Scientist: The target is a tail assembly chaperone from Arequatrovirus, possibly just one domain: MASYSLDDIRAAADAKYSSTDITVDEKTTARLLNPLRLSKEKREELQGIQDRMDSEGVDQEALLAEAIMIVVDHPVKGKALLKAVAGDLAVLAQIFNTYIEGAQVGEASASAA

The starting binder is a nanobody: QVQLVESGGGLVQAGGSLRLSCAASESISSFNLMGWFRQAPGPEREFVATIGTFLGFRYYRNSVKGRFTISRDNAKNTVYLQMNNMKPEDTAVYYCAAAGSATFPDSDDYDYWGQGTQVTVSS

Structure prediction before any mutation:
């Protein structure tokens, strides 16, 4: 029987539910936190974005930018990422596809039948 | 196993509208992307529209932007394609597709496909 400390369990969770790191430039990496590592408040804020995204006539670029600011580890780094992306919807969408794919890999292996 | 079932295809006059539905056998939140492709006579399926199932962002082929709208109803596990101001060049078999890890214009990355529904636009 293996014995694990709480710190060992935290380290395993950190490795499994890792962030998505996006290098903006030599000195700036924006870290997008795995959804399971977000606070309950932040997860509720994301749900609000989902609901607003379903409305007609929405500014999708602005909503995706808000979502990045919800999940990023530091607001300054999120703003640097958004400035570099410059409102390009395809790039914003690809950032989120990459982010969600990384999160689903950690979750999907636990739900296999 | 995942099943996708399209409905709503048919014949429409140029300038008219149709609404396609795609019912999934599982929650649509279990996929990363769902979308529509189409195939006219010829070898290749052409990207039409996609919706991200997490945040609900939508992306369109340029030739349909402003005329077609993709949407979802999570309670019904259904994705829709509203096609307005249709043109003869929209005539094709329309396929619903779903992916866990696709980039949205590339059909090779979609894992699950419906049987297709015929849409014909007459002059």
């Amino acid at each position: 029987m293996a014995s694990y400390s709480l710190d060992d369990i935290r380290a395993a969770a950190d490795a499994k539910y890792s962030s998505t790191d996006i290098t903006v430039d030599e000195k700036t990496t924006a870290r997008l936190l795995n959804p399971l590592r977000l606070s309950k408040e932040k997860r509720e804020e994301l749900q609000g974005i989902q609901d607003r995204m379903d409305s007609e006539g929405v500014d999708q670029e602005a909503l995706l930018a808000e979502a990045i600011m919800i999940v990023v580890d530091h607001p300054v780094k999120g703003k640097a990422l958004l400035k570099a992306v410059a409102g390009d919807l395809a790039v914003l969408a690809q950032i989120f596809n990459t982010y969600i794919e990384g999160a689903q890999v950690g979750e999907a292996s636990a739900s296999a039948a | 196993q995942v099943q996708l079932v399209e409905s709503g295809g048919g014949l429409v006059q140029a300038g008219g509208s149709l609404r396609l539905s795609c019912a999934a056998s599982e929650s649509i939140s279990s996929f990363n992307l769902m979308g529509w492709f189409r195939q006219a006579p010829g070898p290749e399926r052409e990207f039409v529209a996609t919706i991200g199932t997490f945040l609900g962002f939508r992306y369109y082929r340029n030739s349909v932007k402003g005329r077609f709208t993709i949407s979802r109803d999570n309670a019904k596990n259904t994705v829709y394609l509203q096609m307005n101001n249709m043109k003869p060049e929209d005539t094709a078999v329309y396929y619903c597709a779903a992916a866990g890890s696709a980039t949205f214009p590339d059909s090779d990355d979609y894992d699950y496909w419906g049987q297709g529904t015929q849409v014909t636009v007459s002059s």

How does it sit, numbering each chain sequentially?

Colleague: All structures and binding effects here are computational predictions, with no experimental measurements behind them. The binder's CDR2 loop lies against a largely helical surface. Its Phe54 touches target Leu46 and Ile100, Leu55 touches Leu46, Ile49 and Phe96, and Phe57 touches Met53, Leu64 and Ala93. Binder Arg58 hydrogen-bonds to target Met53 and Gln60, framework Arg72 forms a salt bridge with target Asp54, and Phe104 in CDR3 rests on target Ala93. We'll call the best design so far the reference, beginning with this one.

Scientist: Describe how the F57N variant binds compared with the reference.

Colleague: It is predicted to bind more weakly, and it has no reliable pose. Small, polar asparagine probably cannot replace the ring's hydrophobic contact with target Met53, Leu64 and Ala93.

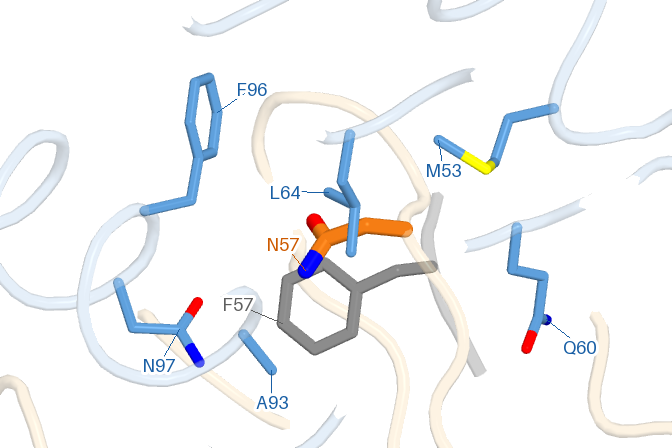
F57N near target Met53, Leu64 and Ala93, with the old side chain gray, the new one orange and target residues blue. Here and below, any dashes link polar atoms that lie close in one sampled model; the description keeps to bonds found in a majority of the models.

Scientist: Does F57I+R58N bind more tightly or more loosely?

Colleague: More loosely, by prediction, with its placement uncertain. Isoleucine is hydrophobic but lacks the broad ring, and asparagine lacks arginine's reach toward the target's Met53 backbone. Either could be responsible.

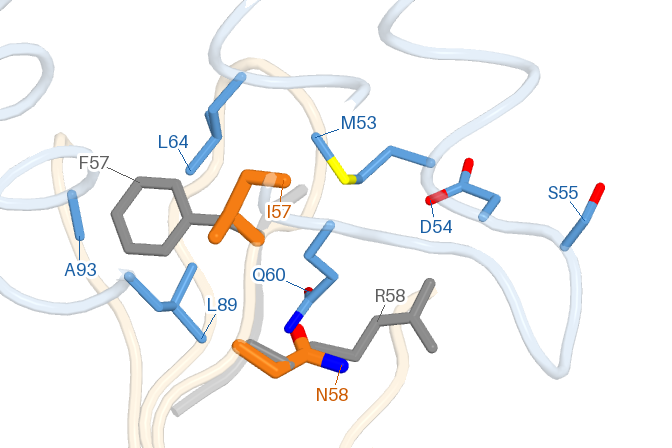
F57I+R58N laid onto the reference pose, near target Met53, Asp54, Gln60 and Leu64.

Scientist: What would you expect G100E to do to binding?

Colleague: Probably weaken it. Binder Gly100 only grazes target Gln104, and the variant has no dependable pose, so contacts explain little. CDR3 may need glycine's flexibility or small size there.

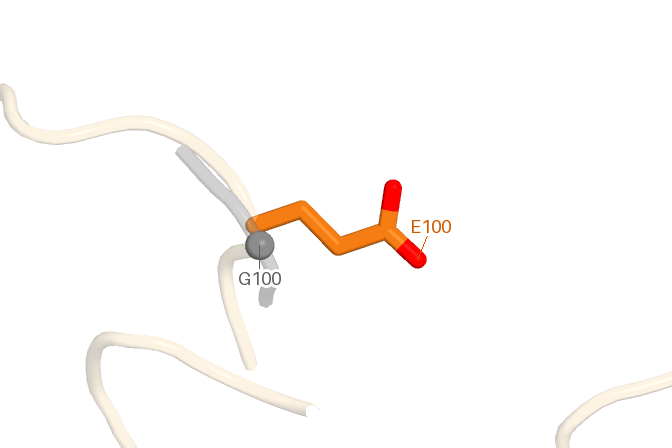
G100E, with no target residue close enough to be drawn.

Scientist: Might L55I+F57Y bind more poorly?

Colleague: No, it should bind far better, and it becomes the reference. Binder Ile55 keeps target Phe96 and trades Leu46 and Ile49 for Leu64. Tyr57 keeps Leu64 and Ala93, leaves Met53, and both touches and hydrogen-bonds to Asn97. Binder Phe54 also gains target Phe96 and Tyr99, while Tyr59 gains Ala90. A ring with a polar tip plausibly suits this edge of the hydrophobic patch, though the two edits share the credit.

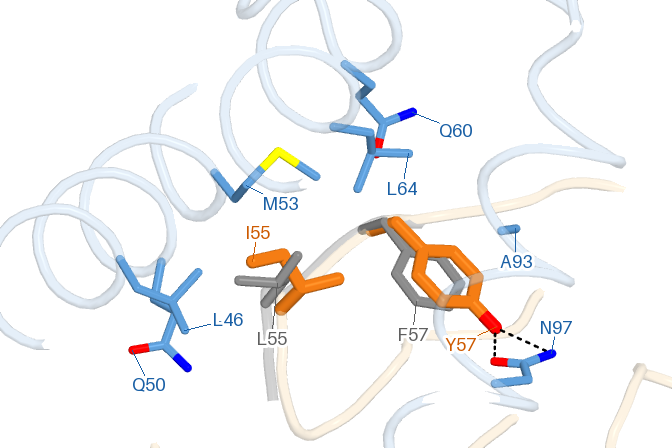
L55I+F57Y among target Leu46, Met53, Leu64, Ala93 and Asn97.

Scientist: How does Y57N+G100D compare with that new reference?

Colleague: Predicted binding is far weaker, and no pose is trustworthy. It removes the ring lying against target Leu64, Ala93 and Asn97 and again puts an acid in place of the binder's glycine. Both edits resemble earlier setbacks.

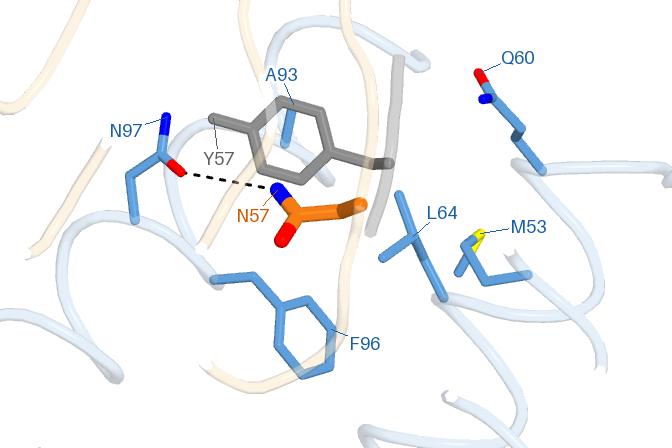
Y57N from Y57N+G100D, near target Leu64, Ala93 and Asn97.

Scientist: Is A102F tighter or looser?

Colleague: Much looser, the prediction says. Binder Ala102 in CDR3 only brushes target Asn97 and Glu101. Phenylalanine lies against Gln94 and Asn97 and makes a backbone hydrogen bond to Glu101, while binder Phe54 loses target Phe96. The bulky ring may suit this polar patch poorly, but the contacts alone don't explain so large a drop.

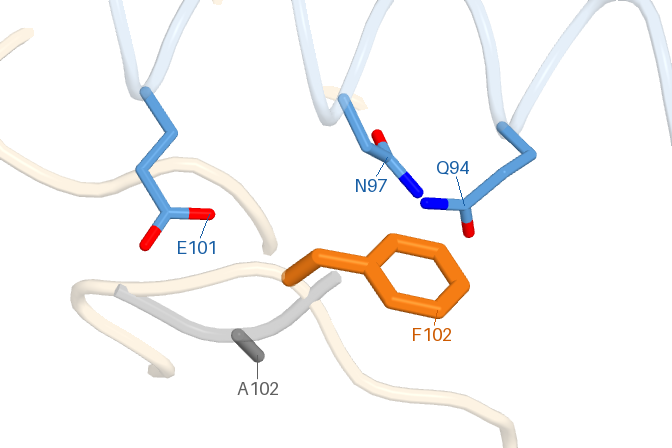
A102F beside target Gln94, Asn97 and Glu101.

Scientist: What should F54P do to binding?

Colleague: Probably weaken it greatly, and the pose becomes uncertain. Binder Phe54 nestles among target Pro35, Leu46, Phe96, Tyr99 and Ile100, with its backbone hydrogen-bonded to Gln50. Proline likely leaves that hydrophobic pocket underfilled, and it constrains the backbone too.

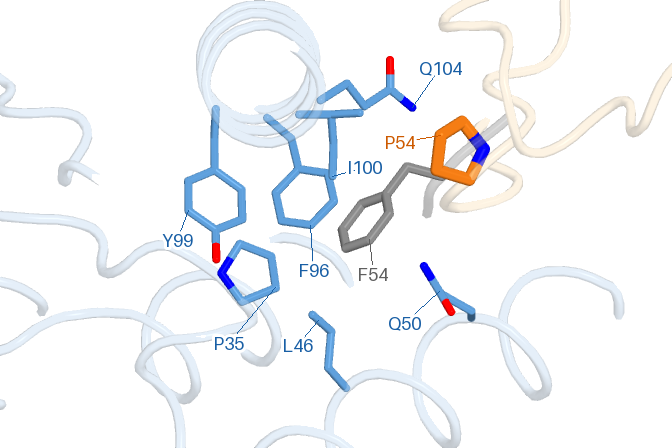
F54P among target Pro35, Leu46, Gln50, Phe96, Tyr99 and Ile100.

Scientist: Could R58Y+Y59W bind more poorly?

Colleague: Yes, far poorer binding is expected, without a credible pose. Tyrosine may be unable to copy binder Arg58's hydrogen bond to the target's Met53 backbone. Tryptophan could also be too large where binder Tyr59 meets target Leu89 and Ala90.

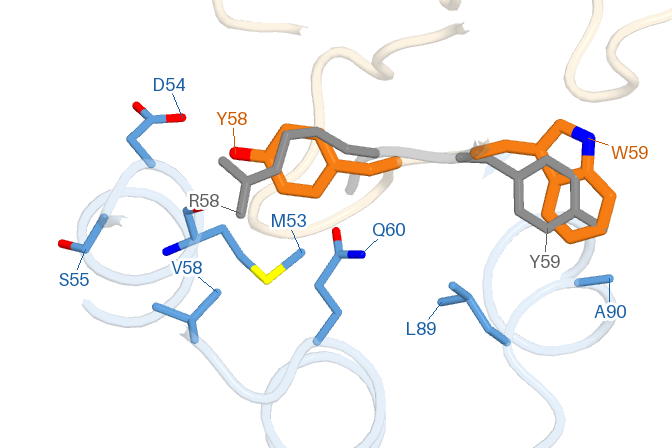
R58Y+Y59W laid onto the reference pose, near target Met53, Gln60, Leu89 and Ala90.

Scientist: Describe S101R against the reference.

Colleague: It is predicted to bind about as well, so the reference stays. Binder Ser101 scarcely reaches target Glu101, whereas arginine forms a salt bridge with it. Binder Phe54 meanwhile loses target Phe96. The changes may cancel, or the charge pair may be worth little in competition with water.

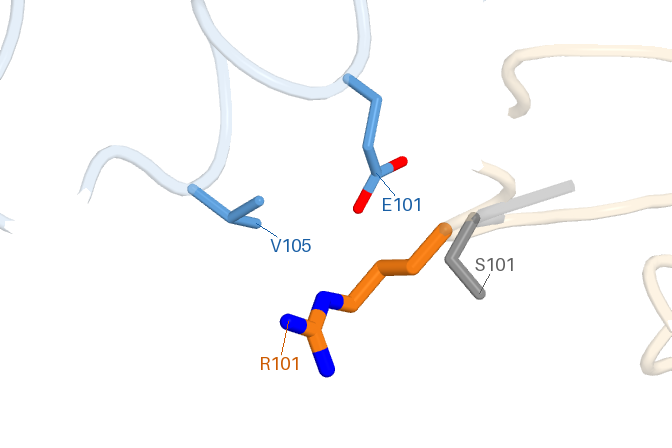
S101R near target Glu101 and Val105.

Scientist: Does N32Y+F54L tighten or loosen binding?

Colleague: It loosens predicted binding sharply and leaves the placement unresolved. Binder Asn32 in CDR1 rests on target Ile100, where tyrosine may be crowded. Leucine at 54 stays hydrophobic but may fill the pocket less fully than phenylalanine. Their effects can't be separated.

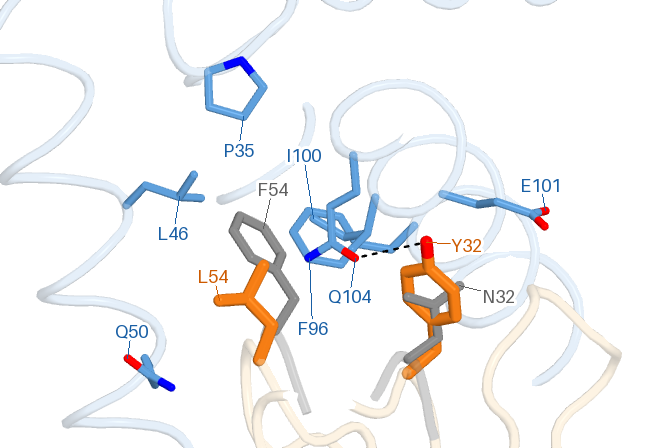
N32Y+F54L near target Leu46, Phe96, Ile100 and Glu101.

Scientist: What do you expect from Y57V?

Colleague: Probably much weaker binding. Valine keeps target Leu64 but loses Ala93 and Asn97, hydrogen bond included. Binder Ala102 picks up Asn97, but binder Phe54 slips off target Phe96 and Tyr99. This single edit suggests that tyrosine both spans its own site and helps seat the rest of the loop.

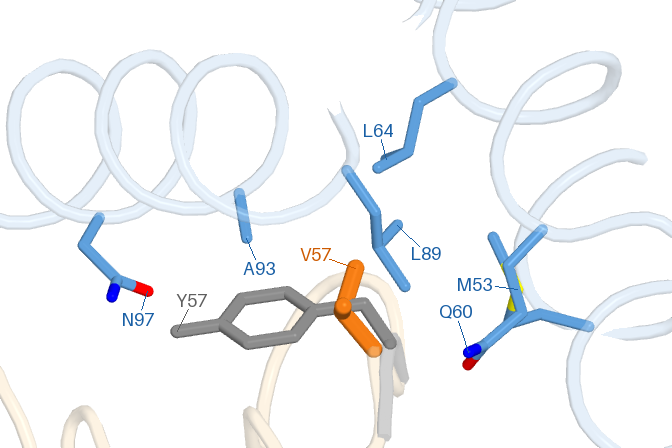
Y57V near target Leu64, Ala93 and Asn97.

Scientist: Might Y57Q+Y59W bind worse?

Colleague: Yes, it is expected to be far worse, with no clear pose. Glutamine can hydrogen-bond, but lacks tyrosine's flat face for target Leu64 and Ala93. Tryptophan again adds bulk by target Leu89 and Ala90, so either edit may hurt.

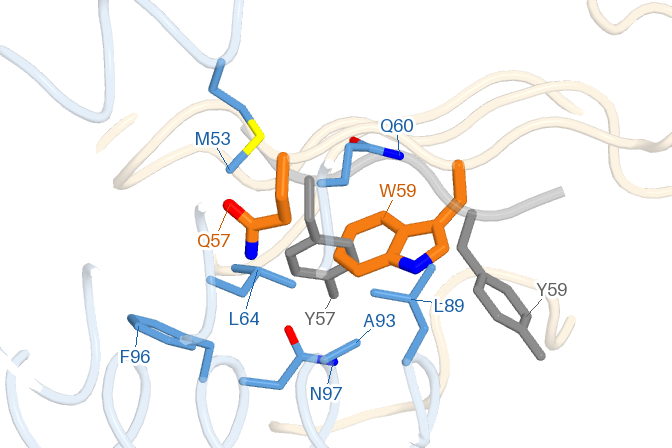
Y57Q+Y59W near target Leu64, Leu89, Ala93 and Asn97.

Scientist: How does F31R+F104M compare?

Colleague: Its modelled binding is weaker. Binder Phe31 only skims target Gln104, and arginine finds no lasting partner. Binder Phe104 lightly touches target Ala90, Gln94 and Asn97, while methionine just brushes Ala90. Such faint contacts hardly explain the loss, though the rings may support the binder's own loops.

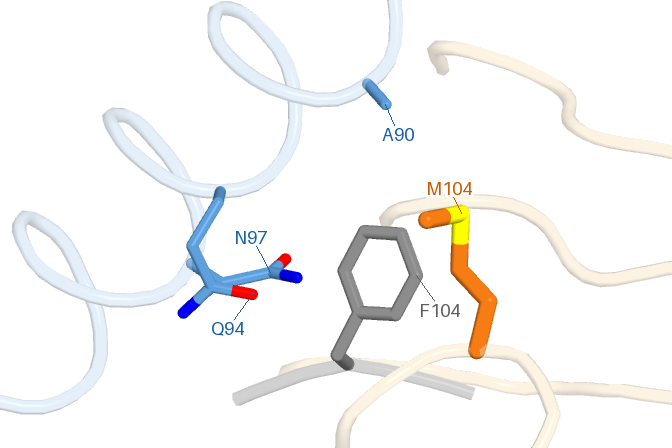
F104M from F31R+F104M, near target Ala90, Gln94 and Asn97.

Scientist: Is F54S+R58Y tighter or looser than the reference?

Colleague: Far looser in the prediction, which settles on no pose. Small, polar serine would leave the pocket around target Leu46 and Phe96 largely empty, and tyrosine removes the arginine that reaches the target's Met53 backbone. Both probably contribute.

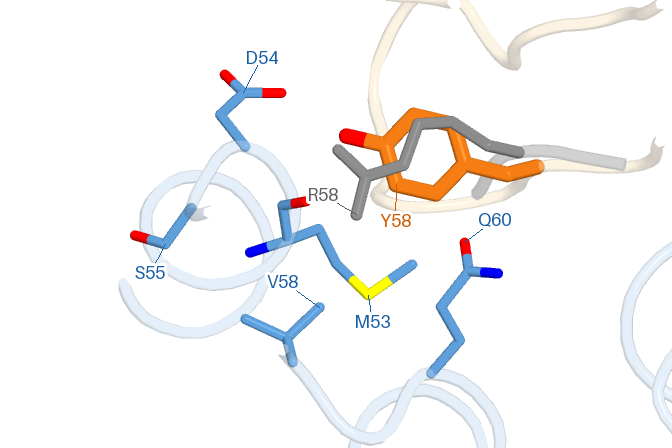
R58Y from F54S+R58Y, laid onto the reference pose near target Met53, Asp54 and Gln60.

Scientist: What would F54W+T103Y do to binding?

Colleague: Probably weaken it. Tryptophan keeps target Leu46, Phe96, Tyr99, Ile100 and the Gln50 hydrogen bond, but loses Pro35. In CDR3, binder Thr103 makes backbone hydrogen bonds to target Gln94 and Asn97, which tyrosine merely grazes. The pocket seems to admit a larger ring, and the cost could lie at either position.

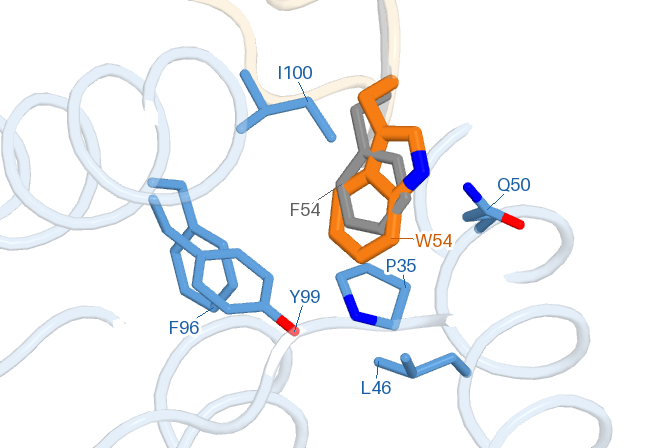
F54W from F54W+T103Y, among target Pro35, Leu46, Phe96, Tyr99 and Ile100.

Scientist: Might N32H+R58H bind more poorly?

Colleague: Yes, much poorer binding is expected. Binder His32 leaves target Ile100 for Asn97 and Glu101, hydrogen-bonding to the Asn97 backbone, and binder Ala102 gains Asn97. His58 holds on to target Gln60 but loses the Met53 hydrogen bond. Binder Tyr57 and Tyr59 also lose target Leu64 and Ala90, respectively. The new contacts apparently cannot make up for a looser CDR2.

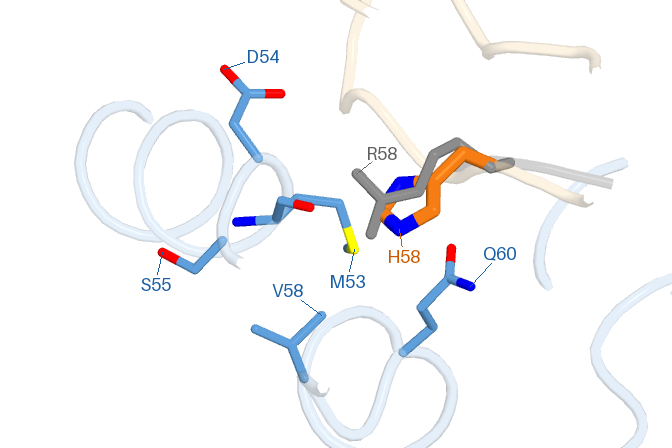
R58H from N32H+R58H, near target Met53, Asp54 and Gln60.

Scientist: Describe how N32V+Y59L binds.

Colleague: It is predicted to bind more tightly and becomes the reference. Binder Val32 keeps target Ile100 and adds Asn97 and Glu101. Leu59 keeps target Leu89 but gives up Ala90. Binder Ala102 now sits against target Asn97 and Glu101, with a backbone hydrogen bond to the latter. Compact valine may let CDR1 and CDR3 settle closer to that helix, although neither edit is tested alone.

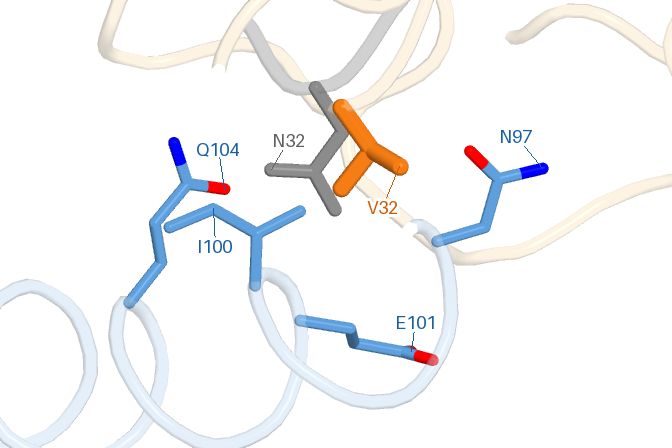
N32V from N32V+Y59L, near target Asn97, Ile100 and Glu101.

Scientist: Is L33H tighter or looser than that?

Colleague: Tighter, by prediction, so it is carried forward as the reference. Binder Leu33 in CDR1 presses on target Asn97, while histidine hardly reaches it. Binder Ile55 gains target Met53, but Tyr57 loses Leu64 and binder Phe104 loses target Gln94. These contacts don't account for the gain; histidine may subtly reposition the loops.

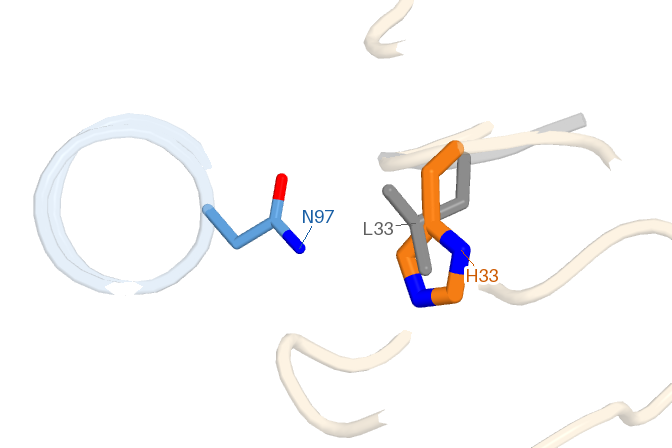
L33H beside target Asn97.

Scientist: What would you expect of E26D+L59P?

Colleague: Probably far weaker binding, with no convincing pose. Binder Glu26 in CDR1 has no persistent target contact, while Leu59 in this reference rests on target Leu89 and Ala90. Proline is the likelier cause, since it could distort the backbone beside binder Arg58, but that is an inference.

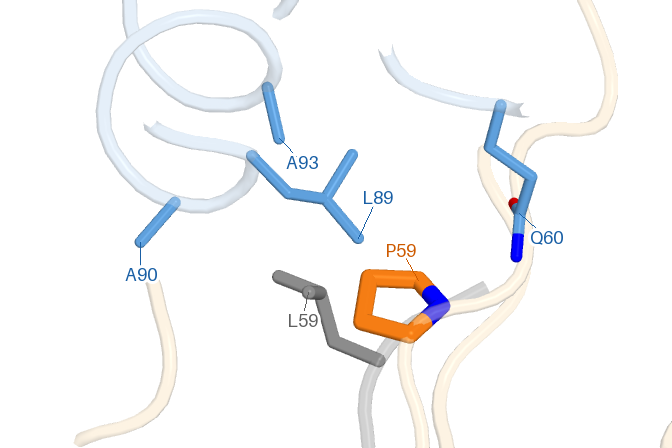
L59P from E26D+L59P, near target Gln60, Leu89, Ala90 and Ala93.

Scientist: Which design is best overall?

Colleague: The one carrying N32V+L33H+L55I+F57Y+Y59L, which has a confidently modelled interface and is predicted to bind far better than the start: QVQLVESGGGLVQAGGSLRLSCAASESISSFVHMGWFRQAPGPEREFVATIGTFIGYRLYRNSVKGRFTISRDNAKNTVYLQMNNMKPEDTAVYYCAAAGSATFPDSDDYDYWGQGTQVTVSS

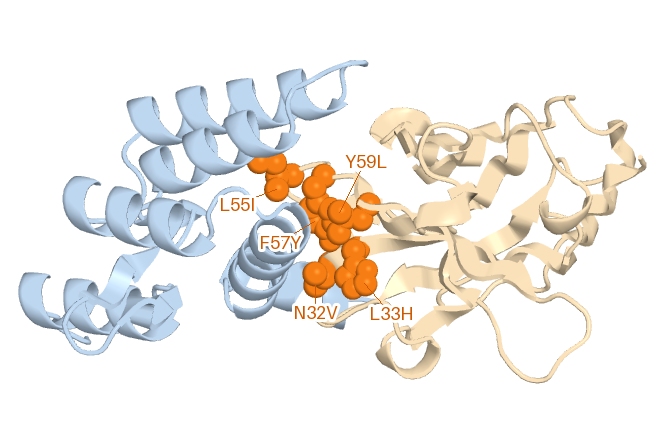
The final complex, with the target pale blue, the binder pale orange and side chains that differ from the start as orange spheres.

Scientist: So what does this target want from a binder?

Colleague: The predictions favor a CDR2 that covers its hydrophobic patch and hydrogen-bonds around the rim. At binder position 54, they favor phenylalanine in the pocket of target Pro35, Leu46, Phe96, Tyr99 and Ile100. Isoleucine at 55 meets target Met53, Leu64 and Phe96, and tyrosine at 57 both covers target Ala93 and hydrogen-bonds to Asn97.

Arginine at 58 reaches the target's Met53 and Ser55 backbones, with its own backbone bonded to Gln60. Every variant replacing it fares worse, though always alongside another edit. Binder Arg72 pairs with target Asp54, but its worth is untested.

Toward the edges, the predictions favor modest side chains: valine at 32 against target Ile100, leucine at 59 against target Leu89 and Ala90, and alanine at 102 by target Asn97 and Glu101. Histidine at 33 helps for unclear reasons. They disfavor losing the ring at 54 or 57, glutamate at 100, a bulky ring at 102, and probably proline or tryptophan at 59. An extra contact, even a salt bridge, need not improve predicted binding.